# Side-chain changes in a minibinder against a DUF4468 domain-containing protein

The target was a DUF4468 domain-containing protein from Flavobacteriaceae.

Target sequence: MTRTLNIFLILFLISNSILAQNNDSLTQDIRLKYNNIRTNLGTLDSTKIDIWGESAEGGIATAFYNRSNLKLIQVVWFGETGKKMIEYYFYNDKLIFAFEQAFKYNRPIYWTKKDSIEMLDDDEVFDPQKTEITENRYYFNNENLYLWLDNEKKEKDVTTATNSEVGNRLVTHCRKIIDELKK

Starting binder sequence: SVEELFYDMLYYFRNRAKRLAEERGIDVTEFLAFLDGLEESFLENDHDYEDVSEQAAAARARLEKVEAAQ

Structure prediction before any mutation:
């Protein structure tokens, strides 16, 4: 009985080690591919399209190609009270990594001292040093979200229905942009 | 940076103008030309944050007049 319990515990620990090592290896590989794309970004061909959606003012998607191979889509939505940026990284025509930056302005970008005095009874103006930035990092295996690092670089539980749906929305969103680029 | 702020402002107003034209049929031709002039000035001259702030306020005021006239 004691010998049998030890064997099951050892097999369980070995299996968990192998799974953790596999994910670390995949994440390291994605980071190498990400770094390669970033290092070579200036050599890629690019095209831009106007996009609609998250912001009333709209945004721009810029796609970067090595010949016909899509490598990166940069999306920016410009808003009155902030902007949002999402970068989608590709390998072999599949999403491997997404990087999201949400910028929250202290005041609208056009805001002056007169506006604050008249509307808010203070003298605060737009100050880029007061912009709050929130970052999210999403890693995909065969376009399935397996790792999400939040603004503090802490892992979020991607197995919940809510968090799994975030991964699905990112894949769907980048596919929608790819379809727009083909028009 | 001053350049980053300028282009954030410029793209905000370009996209807002394009949406007004597309959704409401407002003629934004002269406003977009005004924004192009701001870009030319930025590329030809040194700018600081105060310059960009003044240009953003001017763009806001001009677009409001265009919108109200329609």
């Amino acid at each position: 009985m004691t010998r049998t319990l030890n064997i099951f515990l050892i097999l369980f620990l070995i299996s968990n080690s192998i799974l953790a090592q596999n994910n670390d290896s995949l994440t390291q590989d994605i980071r190498l591919k990400y770094n390669n794309i970033r290092t070579n970004l200036g050599t890629l061909d690019s095209t831009k399209i106007d996009i609609w959606g998250e912001s009333a003012e709209g945004g721009i998607a810029t796609a970067f190609y090595n010949r016909s191979n899509l490598k990166l889509i940069q999306v920016v939505w410009f808003g009155e009270t902030g902007k949002k940026m999402i970068e989608y990284y590709f390998y072999n025509d599949k999403l491997i990594f997404a990087f999201e930056q949400a910028f929250k302005y202290n005041r609208p970008i056009y805001w002056t001292k007169k506006d604050s005095i008249e509307m808010l009874d203070d003298d605060e103006v737009f100050d880029p040093q007061k912009t709050e930035i929130t970052e999210n990092r999403y890693y995909f295996n065969n376009e399935n979200l397996y790792l999400w690092l939040d603004n503090e670089k802490k892992e979020k539980d991607v197995t919940t229905a809510t968090n799994s749906e975030v991964g699905n929305r990112l894949v769907t969103h980048c596919r929608k942009i790819i379809d727009e680029l083909k028009k | 940076s001053v350049e980053e702020l300028f282009y954030d402002m410029l793209y905000y107003f370009r996209n807002r103008a394009k949406r007004l034209a597309e959704e409401r049929g407002i003629d934004v031709t002269e406003f977009l030309a005004f924004l192009d002039g701001l870009e030319e000035s930025f590329l030809e001259n040194d700018h600081d944050y105060e310059d960009v702030s003044e240009q953003a306020a001017a763009a806001r005021a001009r677009l409001e007049k265009v919108e109200a006239a329609q």

Every structure and outcome here was predicted, and none was measured.

## Design 1: N15F/R60Q

As far as binding the target goes, N15F/R60Q was predicted to be highly beneficial. Asn15, in the binder's first helix, had only grazed the target's Glu57, Gly58, Gly59 and Phe78. Phe15 lay against all of them and also reached Asp50, Trp52 and Ile60. Glycines leave room on the face of a strand, and a flat ring plausibly filled it between the hydrophobic neighbours.

In the third helix, Gln60 kept the arginine's contact with the target's Tyr110 but gave up its salt bridge to Asp115. The binder's Tyr12 also gained a hydrogen bond to Glu80 and a contact with Ile109. This design alone could not apportion the credit, and both changes were carried forward.

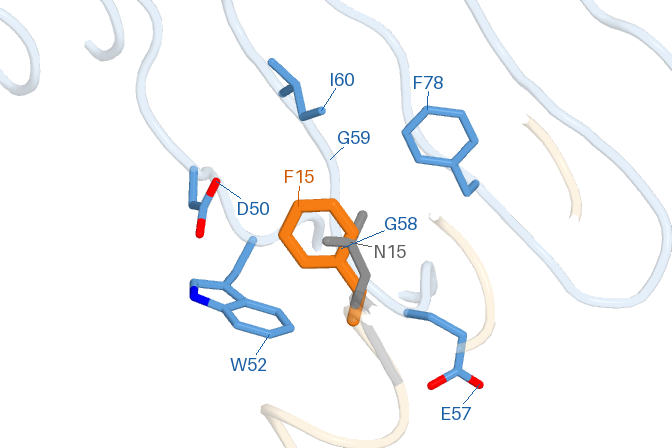
N15F, with the old side chain in gray, the new one in orange and target residues, including Trp52, Gly58, Gly59, Ile60 and Phe78, in blue. Here and below, any dashes link polar atoms that lie close in one sampled model; some don't hold up in repeat predictions, and the text doesn't count them.

## Design 2: D8E/F13H

For the binder in complex with the target, D8E/F13H sharply reduced the predicted affinity. Both positions lie in the first helix. Glu8 preserved the aspartate's salt bridge to the target's Lys83 and added a hydrogen bond to Tyr105. His13, smaller and more polar than phenylalanine, no longer rested against the target's Tyr110.

The binder also lost the salt bridge from Glu4 to Lys83, and Tyr12 lost its links to Glu80 and Ile109. Either the longer acid or the missing aromatic contact could have unsettled the helix, and neither change was kept.

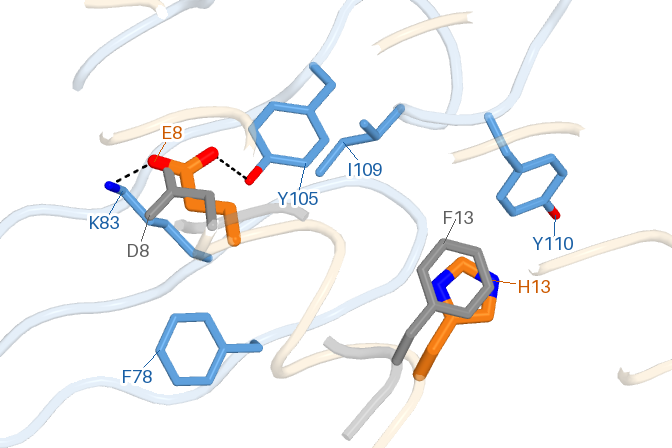
D8E/F13H, shown with the target's Lys83, Tyr105 and Tyr110.

## Design 3: Y12F

Versus the best design so far, Y12F was predicted to be an equally good binder. Removing the hydroxyl from this first-helix residue cost the hydrogen bond to the target's Glu80 and the contact with Glu57, but the ring still lay against Phe78, Gly79, Glu80, Ile109 and Tyr110. I infer that the hydroxyl contributed little. With nothing gained, Tyr12 stayed.

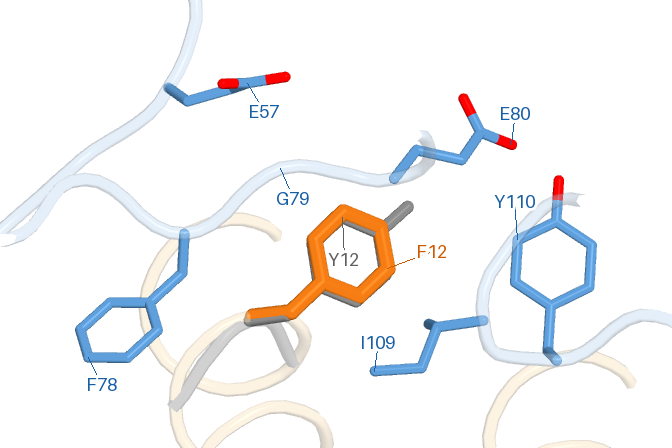
Y12F, shown with the target's Phe78, Gly79, Glu80, Ile109 and Tyr110.

## Design 4: Q60R

Q60R came out as probably indistinguishable from the best design so far. The restored arginine touched the target's Tyr110 and remade the salt bridge to Asp115, while the binder's Tyr12 lost contact with Ile109. Gln60 was retained.

This design differed from the start only by N15F, so the large predicted gain in design 1 could now be assigned to Phe15.

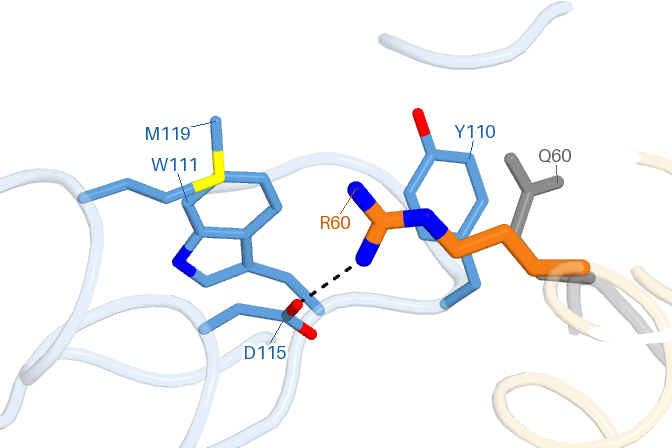
Q60R, shown with the target's Tyr110, Trp111, Asp115 and Met119.

## Design 5: Y12M

After Y12M, the predicted affinity for the target was much lower. Methionine still reached the target's Phe78, Gly79 and Glu80, but not Glu57, Ile109 or Tyr110, and the hydrogen bond was gone. The neighbouring binder residue Phe13 came away from Tyr110 too.

A new salt bridge from the binder's Arg16 to Glu80 and a contact from its Ala56 to Ile109 did not compensate. Since phenylalanine had been tolerated, a broad, rigid ring seemed necessary to span the gap from Phe78 to the loop bearing Ile109 and Tyr110. The change was dropped.

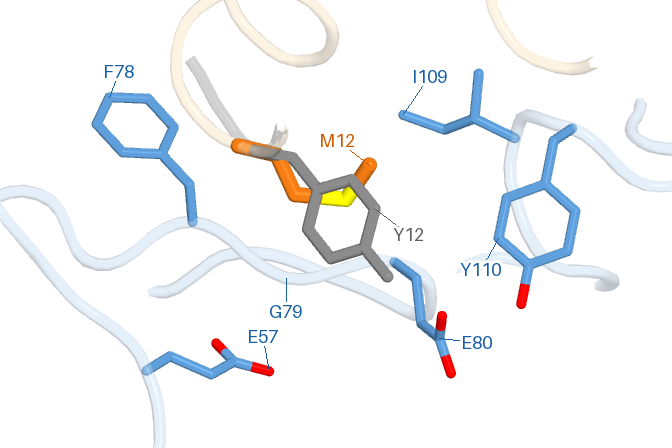
Y12M, shown with the target's Phe78, Gly79, Glu80, Ile109 and Tyr110.

## Design 6: Q60E

With Q60E in place, the binder appeared in the model to match the best design so far. Glu60 touched the target's Tyr110 as glutamine had, although the binder's Tyr12 lost its hydrogen bond to Glu80. Positive, neutral and negative residues had now fared alike at position 60, which suggested that charge mattered little there. Gln60 stayed.

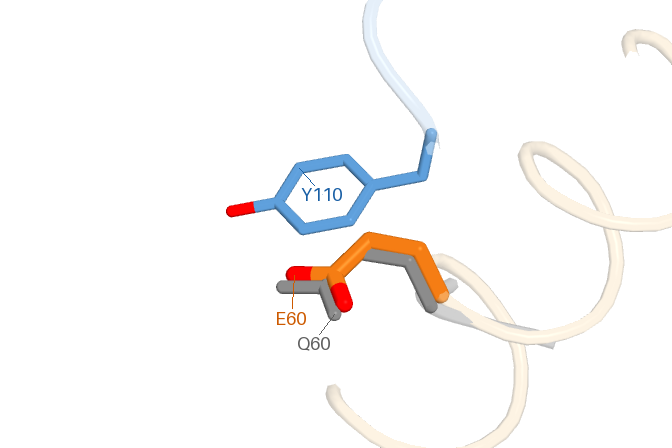
Q60E, shown with the target's Tyr110.

## Design 7: Y12R

For binding the target, Y12R was predicted to be detrimental. Arg12 kept contact with the target's Phe78, formed a salt bridge with Glu57 and hydrogen-bonded to the backbone of Gly79 and Glu80, but it left Ile109 and Tyr110. The binder's Met9 and Phe13 lost their hold on that same loop.

Other binder contacts shifted too. Asp8 traded its packing against Lys83 for Phe78, and Tyr11 gained a hydrogen bond to Asp50 and a contact with Gly58. The new polar bonds may explain why arginine cost less than methionine, but they apparently could not replace the ring. Tyr12 was kept.

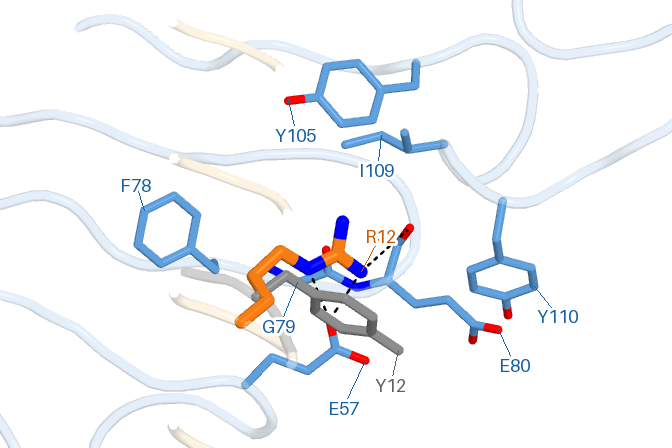
Y12R, shown with the target's Glu57, Phe78, Gly79, Glu80, Ile109 and Tyr110.

## Design 8: M9Y

In the modelled complex, M9Y was an affinity-neutral change. Tyr9, in the first helix, rested against the target's Ile109 just as methionine had and found no further partner. Either side chain seemed to offer enough nonpolar surface for the isoleucine, and Met9 remained.

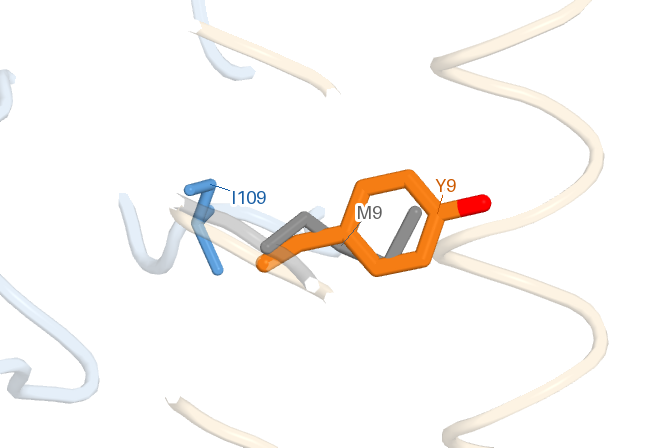
M9Y, shown with the target's Ile109.

## Design 9: D8M

Compared with the best design so far, D8M was predicted to be a far weaker binder. Asp8 had both leaned against the target's Lys83 and formed a salt bridge with it, which uncharged methionine cannot do. The complex could not be modelled reliably, so I could not say what Met8 touched.

Losing the charge was a plausible cause. Glu8 had kept it and also fared badly, though, albeit alongside F13H, so the short length of aspartate may matter as well. Asp8 stayed.

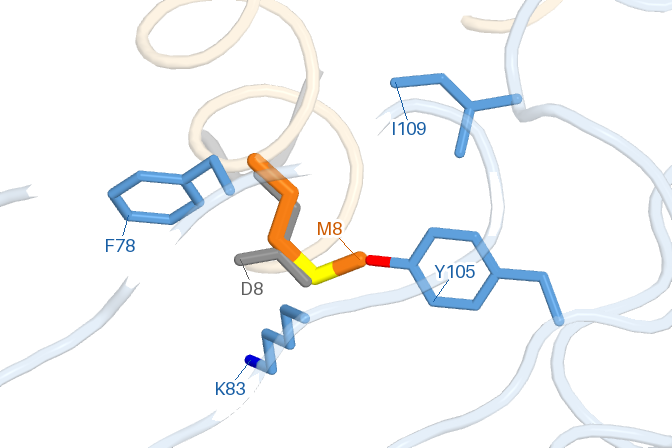
D8M, shown with the target's Phe78, Lys83, Tyr105 and Ile109.

## Design 10: F15Y/R16Q

F15Y/R16Q was probably looser in binding than the best design so far. Tyr15 hydrogen-bonded to the backbone of the target's Gly58 and still touched Trp52 and Glu57, but lost Asp50, Gly59, Ile60 and Phe78. Next to it in the first helix, Gln16 gave up the arginine's contact with Glu57 and found no lasting partner. The binder's Tyr12 also lost Ile109.

The added hydroxyl may have kept the ring from settling into its hydrophobic site, but R16Q could share the blame. Neither change was carried forward.

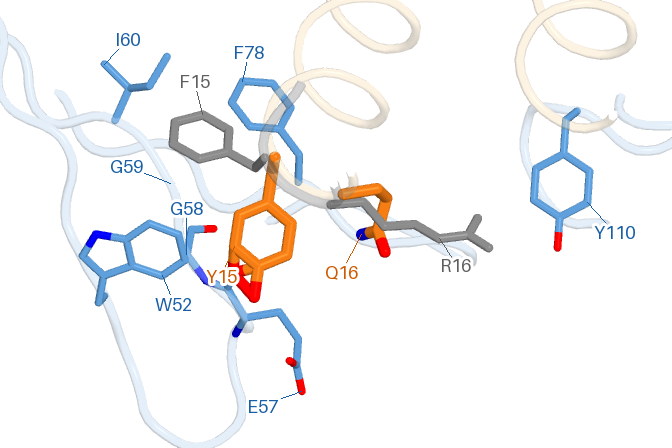
F15Y/R16Q, shown with the target's Trp52, Glu57, Gly58, Gly59, Ile60 and Phe78.

## Design 11: R19F

After R19F, the computed affinity was higher. In the best design so far, the first-helix residue Arg19 had touched only the target's Trp52. Phe19 met both Trp52 and the target's Ala56, and a nonpolar ring probably suited this indole and methyl group better than a flexible, charged chain without a salt-bridge partner.

Elsewhere, the binder's Leu5 gained a contact with Pro128, while Tyr12 lost its hydrogen bond to Glu80 and its contact with Ile109. R19F was carried forward.

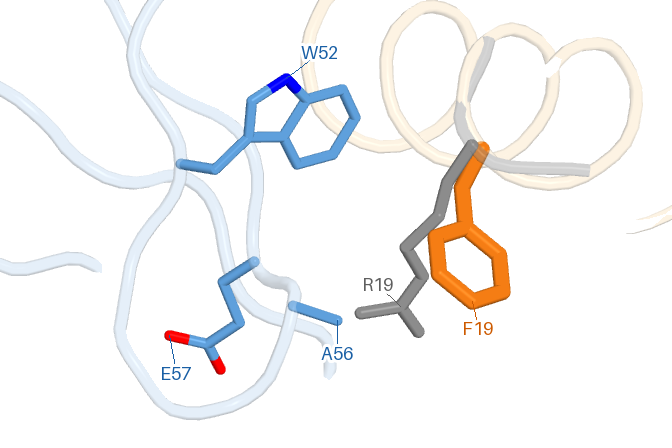
R19F, shown with the target's Trp52, Ala56 and Glu57.

## Design 12: L5Y

With L5Y in place, the binder was predicted to outbind the best design so far. Leu5, near the start of the first helix, had touched the target's Ile109, Phe126 and Pro128. Tyr5 kept the last two, while the binder's Tyr12 regained Ile109.

Aromatic rings often sit well against proline and phenylalanine, so a better fit may have been responsible, although the contacts alone did not make the gain obvious. L5Y was carried forward.

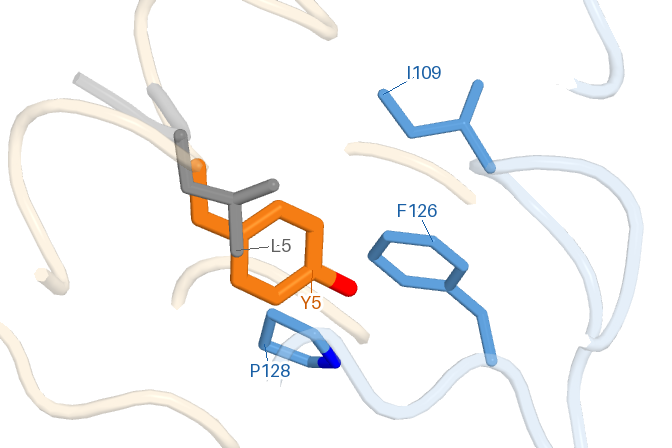
L5Y, shown with the target's Ile109, Phe126 and Pro128.

## Design 13: A56Q

As far as binding goes, A56Q was predicted to be strongly detrimental. The binder's Ala56, in the third helix, had sat against the target's Tyr110. Gln56 kept that contact, touched Ile109 and hydrogen-bonded to its backbone, but the binder's Met9 lost Ile109 and Phe13 lost Tyr110.

The longer side chain probably wedged this loop away from the first helix, costing more than the hydrogen bond returned. Ala56 was retained.

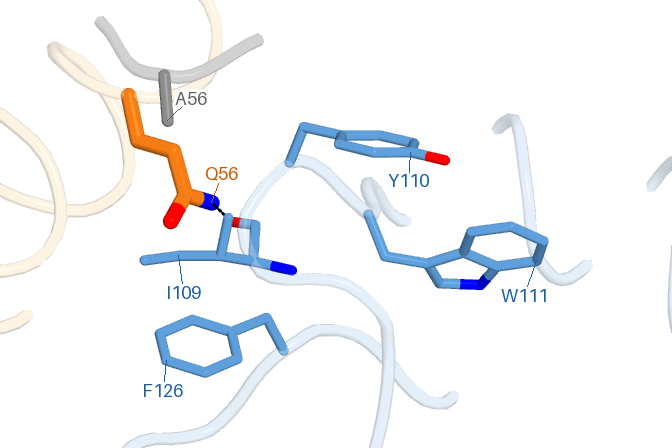
A56Q, shown with the target's Ile109, Tyr110, Trp111 and Phe126.

## Design 14: Y12D

For the binder in complex with the target, Y12D greatly reduced the predicted affinity. Asp12 touched the target's Gly79 and hydrogen-bonded to the backbone of Glu80, but lost Phe78, Ile109 and Tyr110. The binder's Tyr5 gained a hydrogen bond to the backbone of Ile109, which did not make up for this.

Like methionine and arginine, aspartate apparently could not fill the ring's place, and its charge beside Glu80 may have added a penalty. Tyr12 stayed.

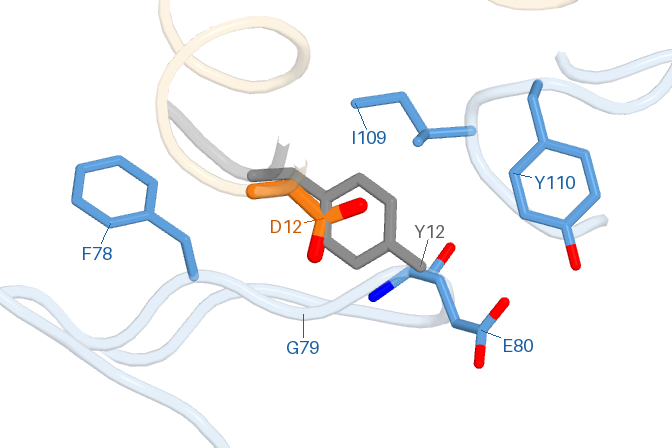
Y12D, shown with the target's Phe78, Gly79, Glu80, Ile109 and Tyr110.

## Design 15: Y11H

Against the best design so far, Y11H was expected to bind about equally well. Tyr11, in the first helix, had covered the target's Ile60 and Phe78, whereas the smaller histidine reached only Phe78. The Ile60 contact seemed dispensable, perhaps because the binder's Phe15 also covered that residue. The change was not adopted.

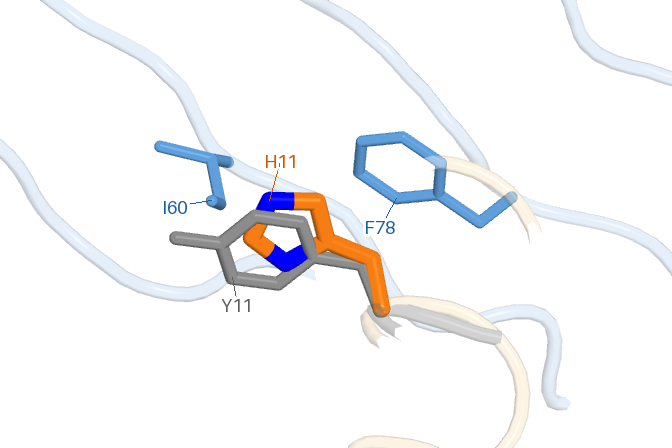
Y11H, shown with the target's Ile60 and Phe78.

## Design 16: E4M

E4M was probably indistinguishable in affinity from the best design so far. Glu4, near the binder's N-terminus, had formed a salt bridge with the target's Lys83, which Met4 only brushed. In contrast to position 8, the acid here seemed optional, possibly because Asp8 was still available to pair with the lysine. Glu4 was retained.

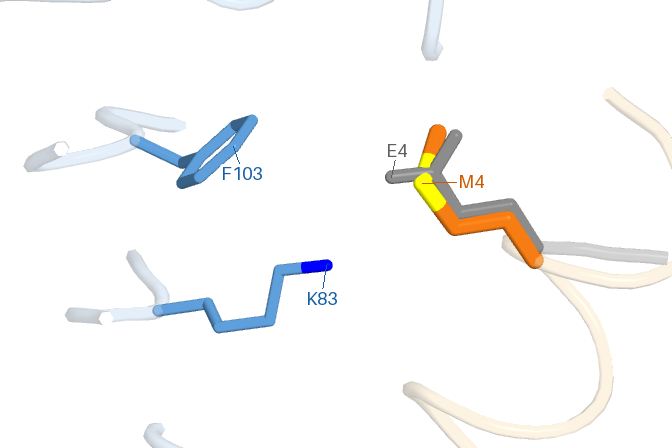
E4M, shown with the target's Lys83 and Phe103.

## The resulting binder

The best design overall was design 12, carrying L5Y/N15F/R19F/R60Q. It had a confidently modelled interface and was predicted to bind far better than the starting binder.

Final binder sequence: SVEEYFYDMLYYFRFRAKFLAEERGIDVTEFLAFLDGLEESFLENDHDYEDVSEQAAAAQARLEKVEAAQ

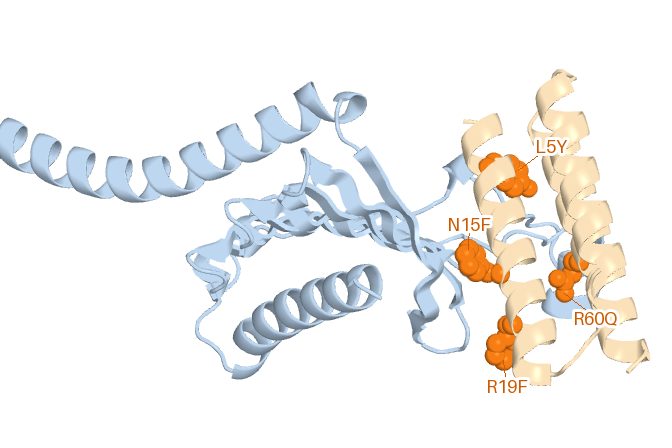
The whole final complex, with the target in pale blue, the binder in pale orange and the side chains that differ from the start as orange spheres.

## What this target wants from a binder

The predictions favored a row of aromatic side chains along the binder's first helix. Phe15 gave the largest gain, lying over the target's Gly58 and Gly59 among Trp52, Ile60 and Phe78. Position 12 needed tyrosine or phenylalanine to span from Phe78 to Ile109 and Tyr110. Phe19 against Trp52 and the target's Ala56, and Tyr5 against Phe126 and Pro128, each added predicted affinity.

The models also favored keeping Asp8 opposite the target's Lys83 and a small residue at binder position 56, leaving Met9 and Phe13 room to meet Ile109 and Tyr110. Binder positions 4, 9, 11 and 60 tolerated the alternatives tried. Lys18 paired with the target's Asp50 and Tyr49 touched Pro128, but neither was varied.

The predictions argued against non-aromatic residues at position 12, methionine at 8 and added bulk at 56. Glu8, His13, Tyr15 and Gln16 remained suspect, having been tried only in pairs. Above all, new hydrogen bonds and salt bridges did not pay in these models when they came at the expense of aromatic packing.